Client: The target is a type II toxin-antitoxin system death-on-curing family toxin from Sutterella.

Target sequence: MTACIRHLAAEEIIRVHDLAVEVFGGLPGVVSQGKVEALIARVINFSAYEGIDDLYALAAMYCIAIARGHVFSDGNKRASMNSAILFLLRNGVRLRSVPGLDDVIVRTAAGEMRLPELAEYFRKMPQTVLRR

Starting binder: ELYYLILDVLDDEKLSKVVDEDDGDLQVEFVFDTMEAYKEIKKNGGEFDREKTLNFLNELNKKKGGKPVLSDEAIEFIVNFLEDYIKAEKAQ

Folding the sequences together gives this model.
């Protein structure tokens, strides 16, 4: 069954970041709301153009784009992971934390994790899948 | 971290009947409302107060502006989770 993929809104990604800053500290502020909107459009367009409906590949795209896109003044790595978590949750996948995840996000921000590798990492993470 | 603990709460079978597992927007809103309530607790000195937290979440529901509204039972799960989380946080 091909389910309609539900993407994140720009305000949701910004909200994820802002909540973390307000709760855990860090520099507030987004570099540009337009950059966040453009990032989402790129994920949606790539998915539509390439015919990609793999949730884990799309989650990896969000994570890479946010982690390396400099869309926030601070906390891009944290925002990237939390946004990927929420994207998967919206689409019926609840991830569970594993040791080493921080290293994966650091490697992603550094350009050392490519899309297929990160997608496979998310696919293999402990998780509950609500729609099979 | 806190997001993963909230996701663990969403695995609860009693909660899945109230926060429909097939409603991804509602699942995401549960996470956001939990985070907003936690933020409010920390802004007010970090002390858990059940009535204040419940009132905050009820007021937040009134301001949803087209986003999913959490049921009273779902809000009770949030309040119970935050009570336990704050207590555990202070015990460290």
């Amino acid at each position: 069954m091909t389910a309609c993929i539900r993407h994140l809104a720009a305000e949701e990604i910004i909200r994820v970041h802002d909540l973390a800053v307000e709760v855990f500290g860090g520099l507030p502020g987004v570099v540009s709301q337009g950059k966040v909107e453009a990032l989402i459009a790129r994920v949606i367009n790539f998915s539509a153009y390439e015919g990609i409906d793999d949730l884990y590949a799309l989650a990896a795209m969000y994570c890479i784009a946010i982690a390396r896109g400099h869309v926030f003044s601070d906390g891009n790595k944290r925002a990237s992971m939390n946004s990927a978590i929420l994207f998967l949750l919206r689409n019926g996948v609840r991830l569970r934390s594993v040791p080493g995840l921080d290293d994966v996000i650091v490697r992603t921000a550094a350009g050392e994790m490519r899309l297929p590798e990160l997608a496979e990492y998310f696919r293999k993470m402990p998780q509950t899948v609500l729609r099979r | 971290e806190l997001y993963y603990l909230i996701l663990d709460v969403l695995d609860d079978e009693k909660l899945s009947k109230v926060v429909d597992e097939d409603d991804g927007d509602l699942q995401v809103e549960f996470v956001f409302d939990t985070m907003e309530a936690y933020k409010e607790i920390k802004k007010n000195g970090g002390e858990f107060d059940r009535e204040k937290t419940l009132n905050f979440l009820n007021e937040l529901n009134k301001k949803k502006g087209g986003k999913p509204v959490l049921s009273d039972e779902a809000i009770e799960f949030i309040v119970n989770f935050l009570e336990d989380y704050i207590k555990a946080e202070k015990a460290q």

Consultant: Every structure and binding outcome here is a prediction, with no measurement behind it.

Client: What does D25G/E36W, in the binder's helix 3, do?

Consultant: This mutant is predicted to bind far worse. Originally, binder D25 forms salt bridges with target R6 and R90, while E36 pairs with target R15 and rests against L19. The mutant cannot be placed reliably. Losing both acids plausibly explains that, though their shares cannot be separated. The starting binder remains the template.

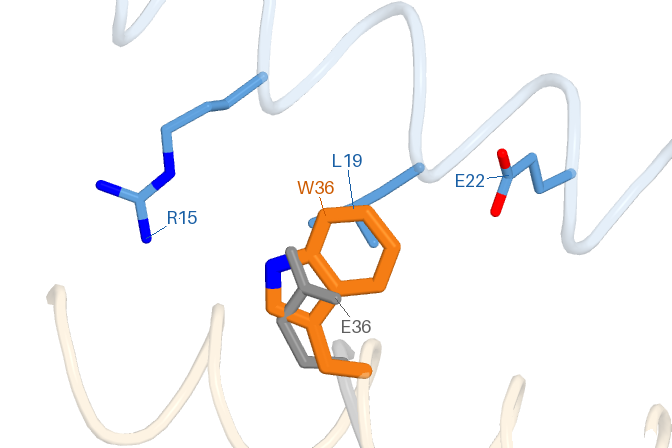
E36W beside target R15, L19 and E22, with the old side chain gray, the new one orange and target residues blue. Only one of the repeated predictions is pictured each time, with dashes for its possible hydrogen bonds; the text follows the consensus of the predictions, so the two can differ.

Client: What about E1D/E21R, both in loops?

Consultant: That is predicted to improve binding, and it becomes the template. Binder position 1 goes from grazing target R78 and N82 to grazing F24 and N82. Binder R21 keeps the contact with target L130 but brings a like charge near R94. These contacts don't explain the gain.

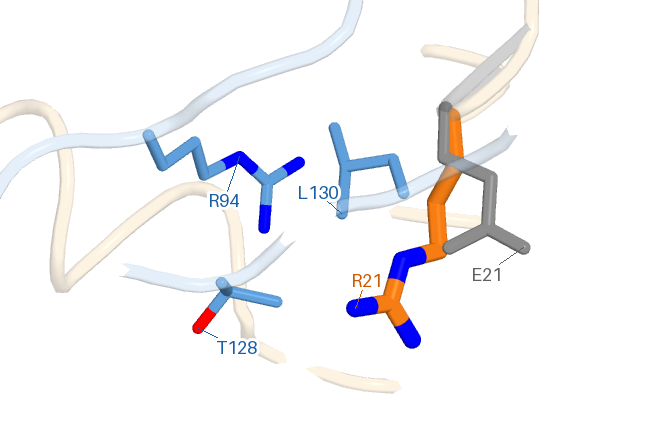
E21R with target R94, T128 and L130.

Client: And E29Y, in helix 3?

Consultant: It is less likely to bind, by the model, so the template stays. Binder E29 forms a salt bridge with target R15, whereas tyrosine finds no lasting partner. Losing that charge pair probably matters, although helix 1 contacts also rearrange.

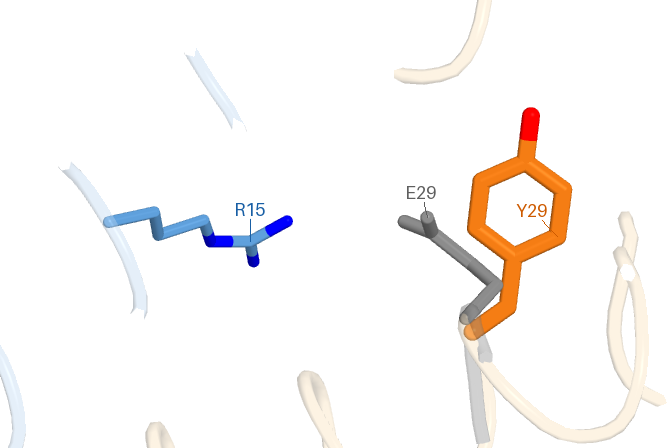
E29Y with target R15.

Client: How does R21D/F56R fare?

Consultant: It is predicted to bind worse and is dropped. Binder D21 gives up target L130 and only brushes R132. Position 56, in helix 4, has no stable target contact either way, but replacing an aromatic ring with a charge might disturb the binder's fold. Either mutation could be responsible.

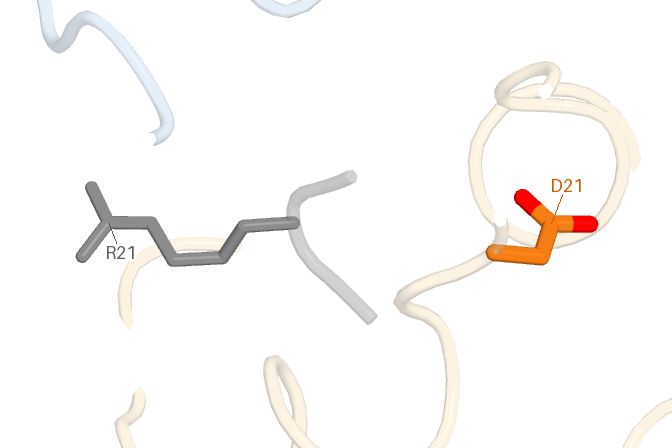
R21D, with the old binder laid onto the new pose and no target residue near enough to draw.

Client: What happens with Y4F/Q27D?

Consultant: Predicted binding is about the same, and the template stands. In helix 1, F4 keeps tyrosine's contacts with target I85, L95, R96, S97 and L101 and adds M125, so the hydroxyl seems dispensable. In helix 3, D27 stays against target L89 and trades a hydrogen bond to R94 for a salt bridge.

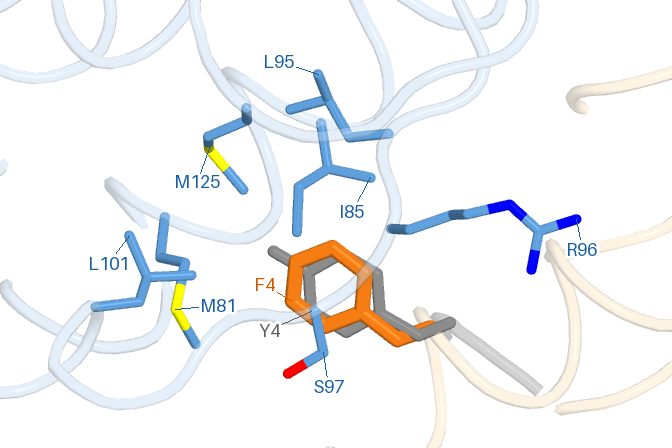
Y4F among target M81, I85, L95, R96, S97, L101 and M125.

Client: And D22Y/K39V?

Consultant: This mutant is more likely to bind, by the model, and becomes the template. In helix 3, V39 lies against target L19, E22 and V23 as lysine does, and a compact nonpolar side chain may suit that partly hydrophobic patch. Loop position 22 loses a faint touch on target R131. The pose also shifts: binder D1 gains a salt bridge to target R78, while binder Y4 leaves target I85 and L95. Neither mutation can be credited alone.

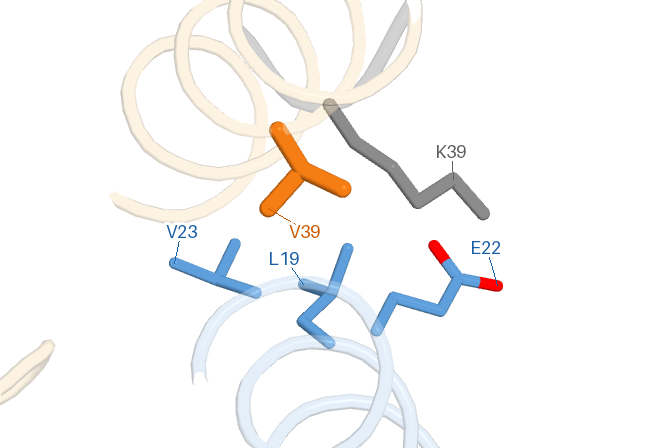
K39V against target L19, E22 and V23.

Client: What does Y3Q/L15E do?

Consultant: It leaves predicted binding essentially unchanged and isn't kept. In helix 1, Q3 retains tyrosine's hydrogen bonds with target N82 and D102 and its contact with L101, but loses the packing against M81 and I105. Position 15, in helix 2, holds no target contact before or after.

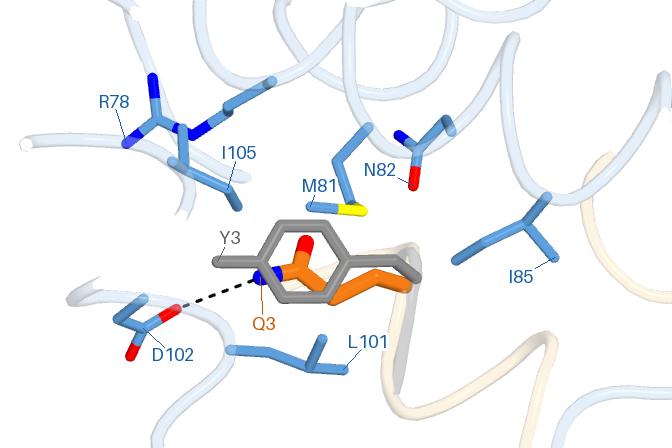
Y3Q among target R78, M81, N82, I85, L101, D102 and I105.

Client: How about E47K/K64R?

Consultant: The model finds it about as likely to bind, so the template stays. Neither loop position engages the target with either side chain, which may be why even a charge reversal is tolerated.

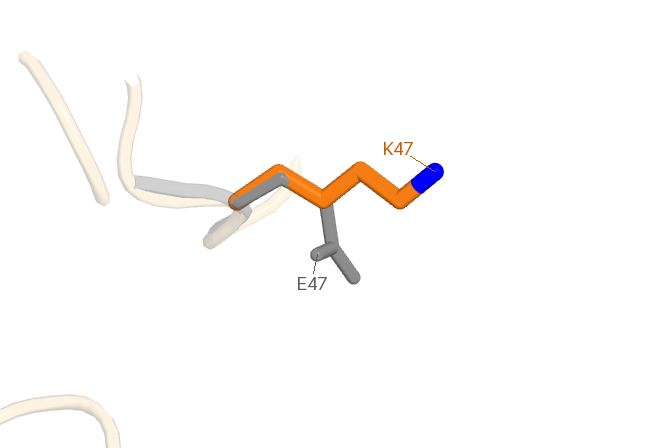
E47K, with no target residue close enough to draw.

Client: And S16T/R21E?

Consultant: No real change in binding is predicted, and neither mutation is carried forward. Serine and threonine at position 16, in helix 2, both just skim target R94. In this pose neither R21 nor E21 of the binder has a steady partner, so charge there seems to matter little.

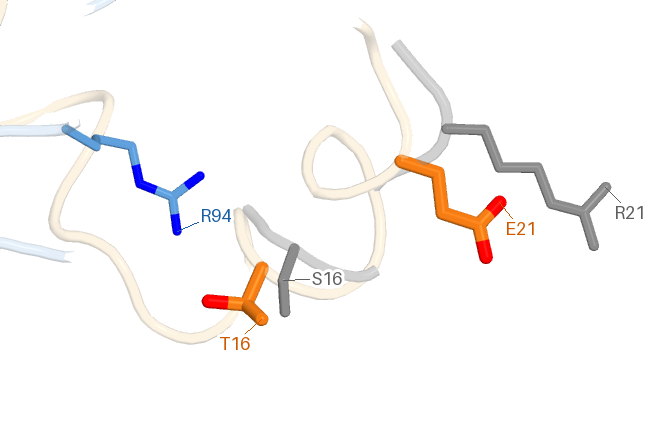
S16T/R21E with target R94.

Client: What comes of G24D/F32Y, both in helix 3?

Consultant: The pair is predicted to impair binding and is discarded. Binder F32 nestles among target E12, R15, V16, L19 and L86. Tyrosine adds a hydrogen bond to the E12 backbone but loses L19, and its hydroxyl may fit poorly in this largely nonpolar site. However, binder D24 now leans on target R90, which glycine hardly reaches, and could also be responsible.

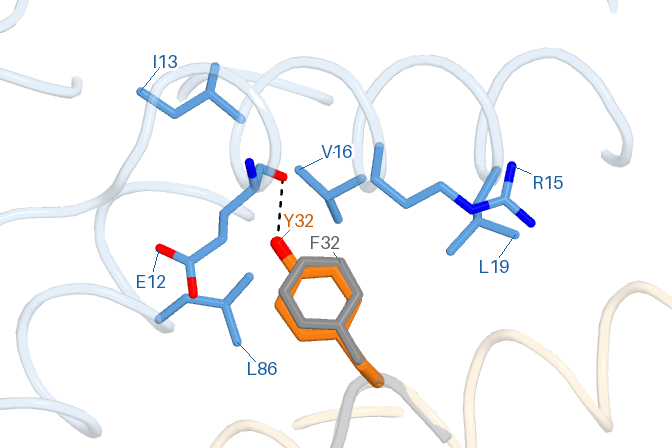
F32Y among target E12, I13, R15, V16, L19 and L86.

Client: What about R21P?

Consultant: It is predicted to bind better and becomes the template. Where arginine has no lasting contact, proline sits against target L130, and neighbouring binder Y22 now settles onto target L130, R131 and R132. Proline restricts the backbone, so it may hold the loop in a shape that suits the target's tail.

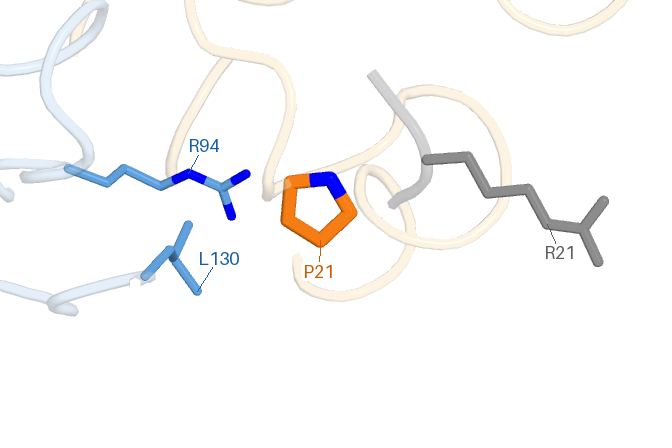
R21P with target R94 and L130, the old binder laid onto the new pose.

Client: How does Y3Q/S16D do on that template?

Consultant: Predicted binding holds level, so the template is retained. Binder D16 turns a glancing contact with target R94 into a salt bridge. Binder Q3 keeps its hydrogen bonds but loses target M81 and I105. The added charge pair brings no evident net benefit.

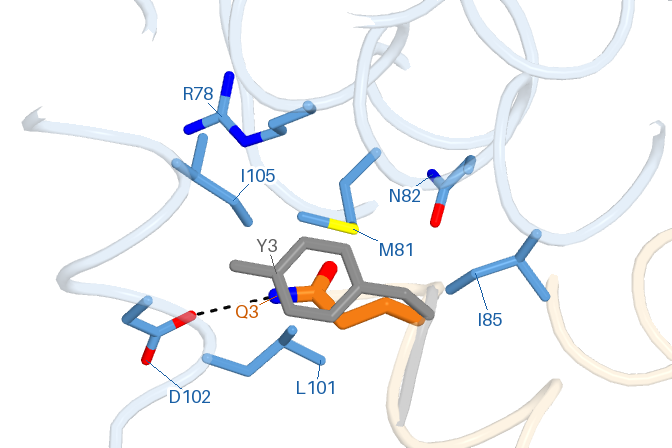
Y3Q with target R78, M81, N82, I85, L101, D102 and I105.

Client: And S16D/G24Y?

Consultant: It is about as likely to bind, by the model, and isn't adopted. Binder D16 again pairs with target R94. Unlike glycine, Y24 spreads across target R90, N91, G92 and L130 and hydrogen bonds to the L130 backbone, while binder Y22 loses target R131. There appears to be room for a ring here, but no reward.

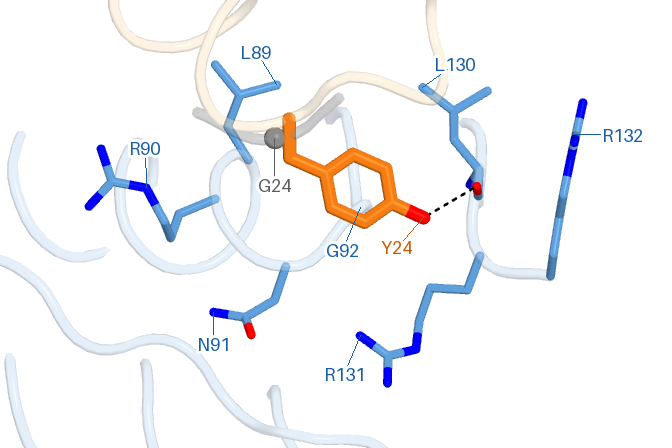
G24Y with target L89, R90, N91, G92, L130, R131 and R132.

Client: What does Y3Q/F56Y give?

Consultant: It is predicted to bind much like the template, which stays. Binder Q3 keeps only the hydrogen bonds with target N82 and D102. Binder Y56, like phenylalanine, makes no stable target contact, and keeping an aromatic ring probably preserves helix 4's packing.

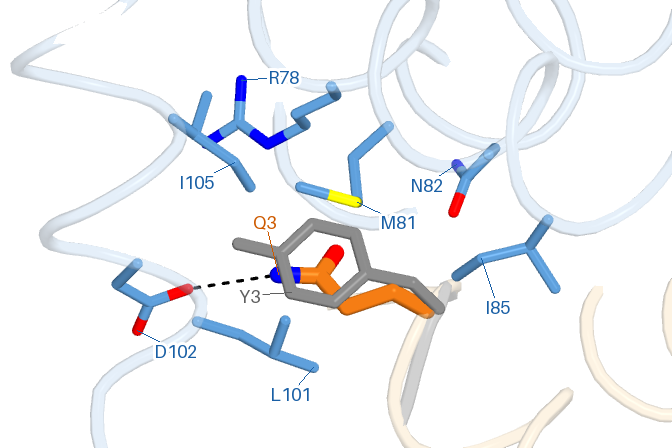
Y3Q beside target R78, M81, N82, I85, L101, D102 and I105.

Client: And Y3Q alone?

Consultant: It is predicted neither to improve nor to impair binding, so Y3 stays. Glutamine loses the ring's packing against target M81, L101 and I105 while the hydrogen bonds with N82 and D102 persist. With the mutation isolated, the ring looks dispensable.

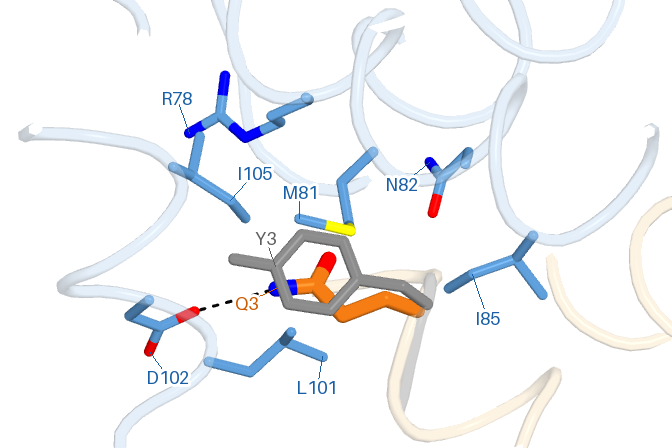
Y3Q near target R78, M81, N82, I85, L101, D102 and I105.

Client: What about Y3Q/I86V?

Consultant: Modelled binding is about the same, and the template is unchanged. Binder Q3 keeps both hydrogen bonds and touches target L101. Binder position 86, in helix 5, doesn't engage the target as either residue, and the smaller side chain seems tolerated.

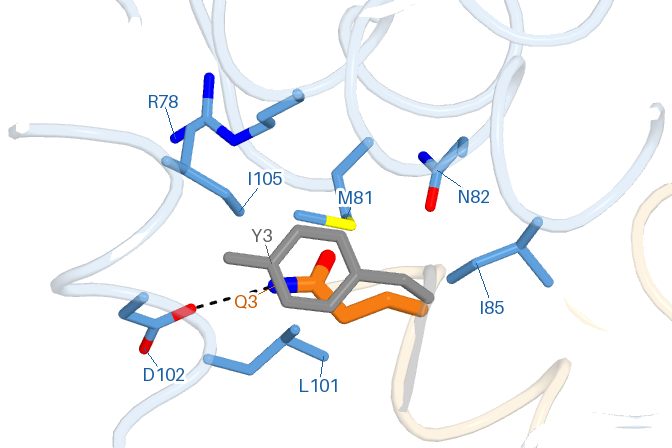
Y3Q amid target R78, M81, N82, I85, L101, D102 and I105.

Client: How does Y22F/D25M fare?

Consultant: It is far less likely to bind, by the model, and is dropped. Binder M25 touches target R90 but cannot replace aspartate's salt bridges to R6 and R90. Binder F22 keeps target L130 but loses R131 and R132, and binder D1 loses its bridge to target R78. Both mutants lacking D25 suffer large predicted losses, which points to that acid, though neither isolates it.

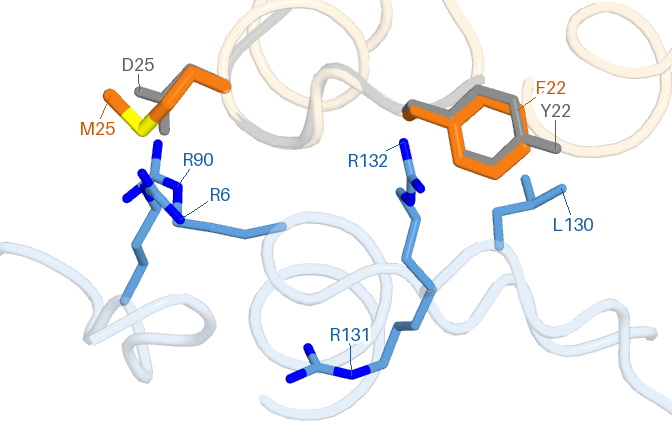
Y22F/D25M with target R6, R90, L130, R131 and R132.

Client: And F30L?

Consultant: Binding is predicted to stay about level, and F30 remains. Although it lies in helix 3, neither side chain has a steady hold on the target. Neighbouring binder V31 loses target L89 at no apparent cost.

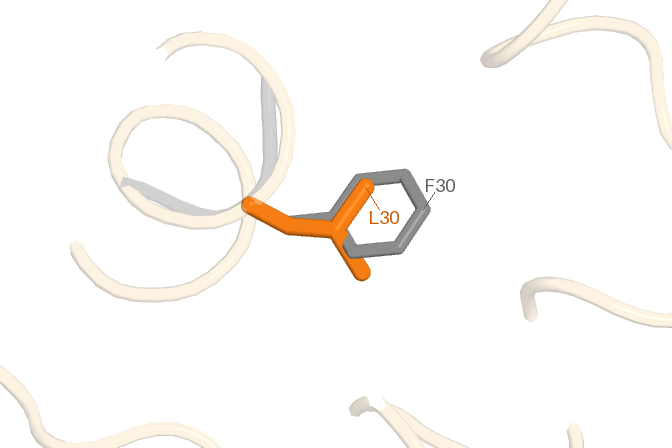
F30L, with no target residue within drawing range.

Client: What does Y3Q/G24Y do?

Consultant: The mutant is predicted to bind about as well as the template and isn't kept. Binder Q3 sheds the ring's packing but retains its hydrogen bonds, Y24 again covers target R90, N91, G92 and L130, and binder K43 gains packing against target E22. Once more, added contacts need not improve the prediction.

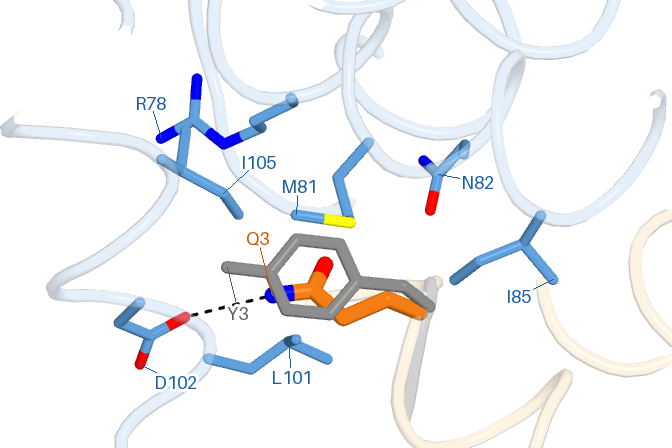
Y3Q alongside target R78, M81, N82, I85, L101, D102 and I105.

Client: Which design is best overall?

Consultant: The one carrying E1D/E21P/D22Y/K39V, which is predicted to bind far better than the start, with a confidently modelled interface.

Its sequence: DLYYLILDVLDDEKLSKVVDPYDGDLQVEFVFDTMEAYVEIKKNGGEFDREKTLNFLNELNKKKGGKPVLSDEAIEFIVNFLEDYIKAEKAQ

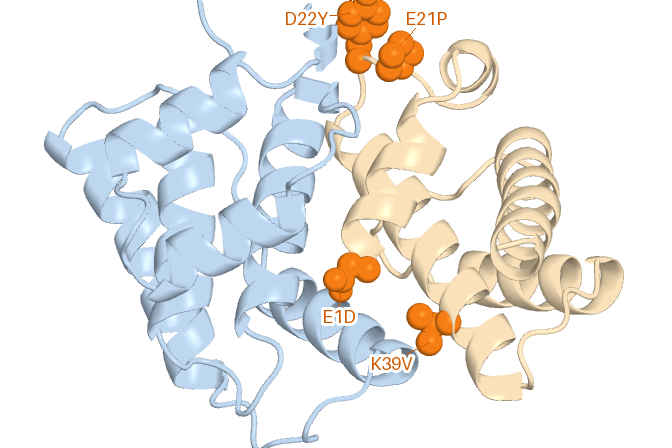
The whole final complex, with the target pale blue, the binder pale orange and side chains that differ from the start as orange spheres.

Client: So what does this target want from a binder?

Consultant: The predictions favor a nonpolar face edged with acids that meet the target's arginines. On binder helix 3, V28, V31, F32, M35 and V39 cover target V16, L19, V23, L86 and L89. On helix 1, L2, L7 and L10 add contacts with target F24, I85 and L89, though no mutant tests them. Among the acids, binder D25, facing target R6 and R90, appears most important. Binder E36 pairs with target R15, as E29 does in an earlier template, while binder D1 and D11 meet target R78 and R96. In the binder's loop, the predictions favor proline at 21, with Y22 lying along the target's tail. Position 3 accepts tyrosine or glutamine, both hydrogen bonding to target D102.

They argue against removing the helix 3 acids and, less certainly, against a hydroxyl at 32, an acid at 24 or a charge at 56, each seen only alongside another mutation. Extra salt bridges to target R94 and a large ring at binder position 24 bring no predicted gain.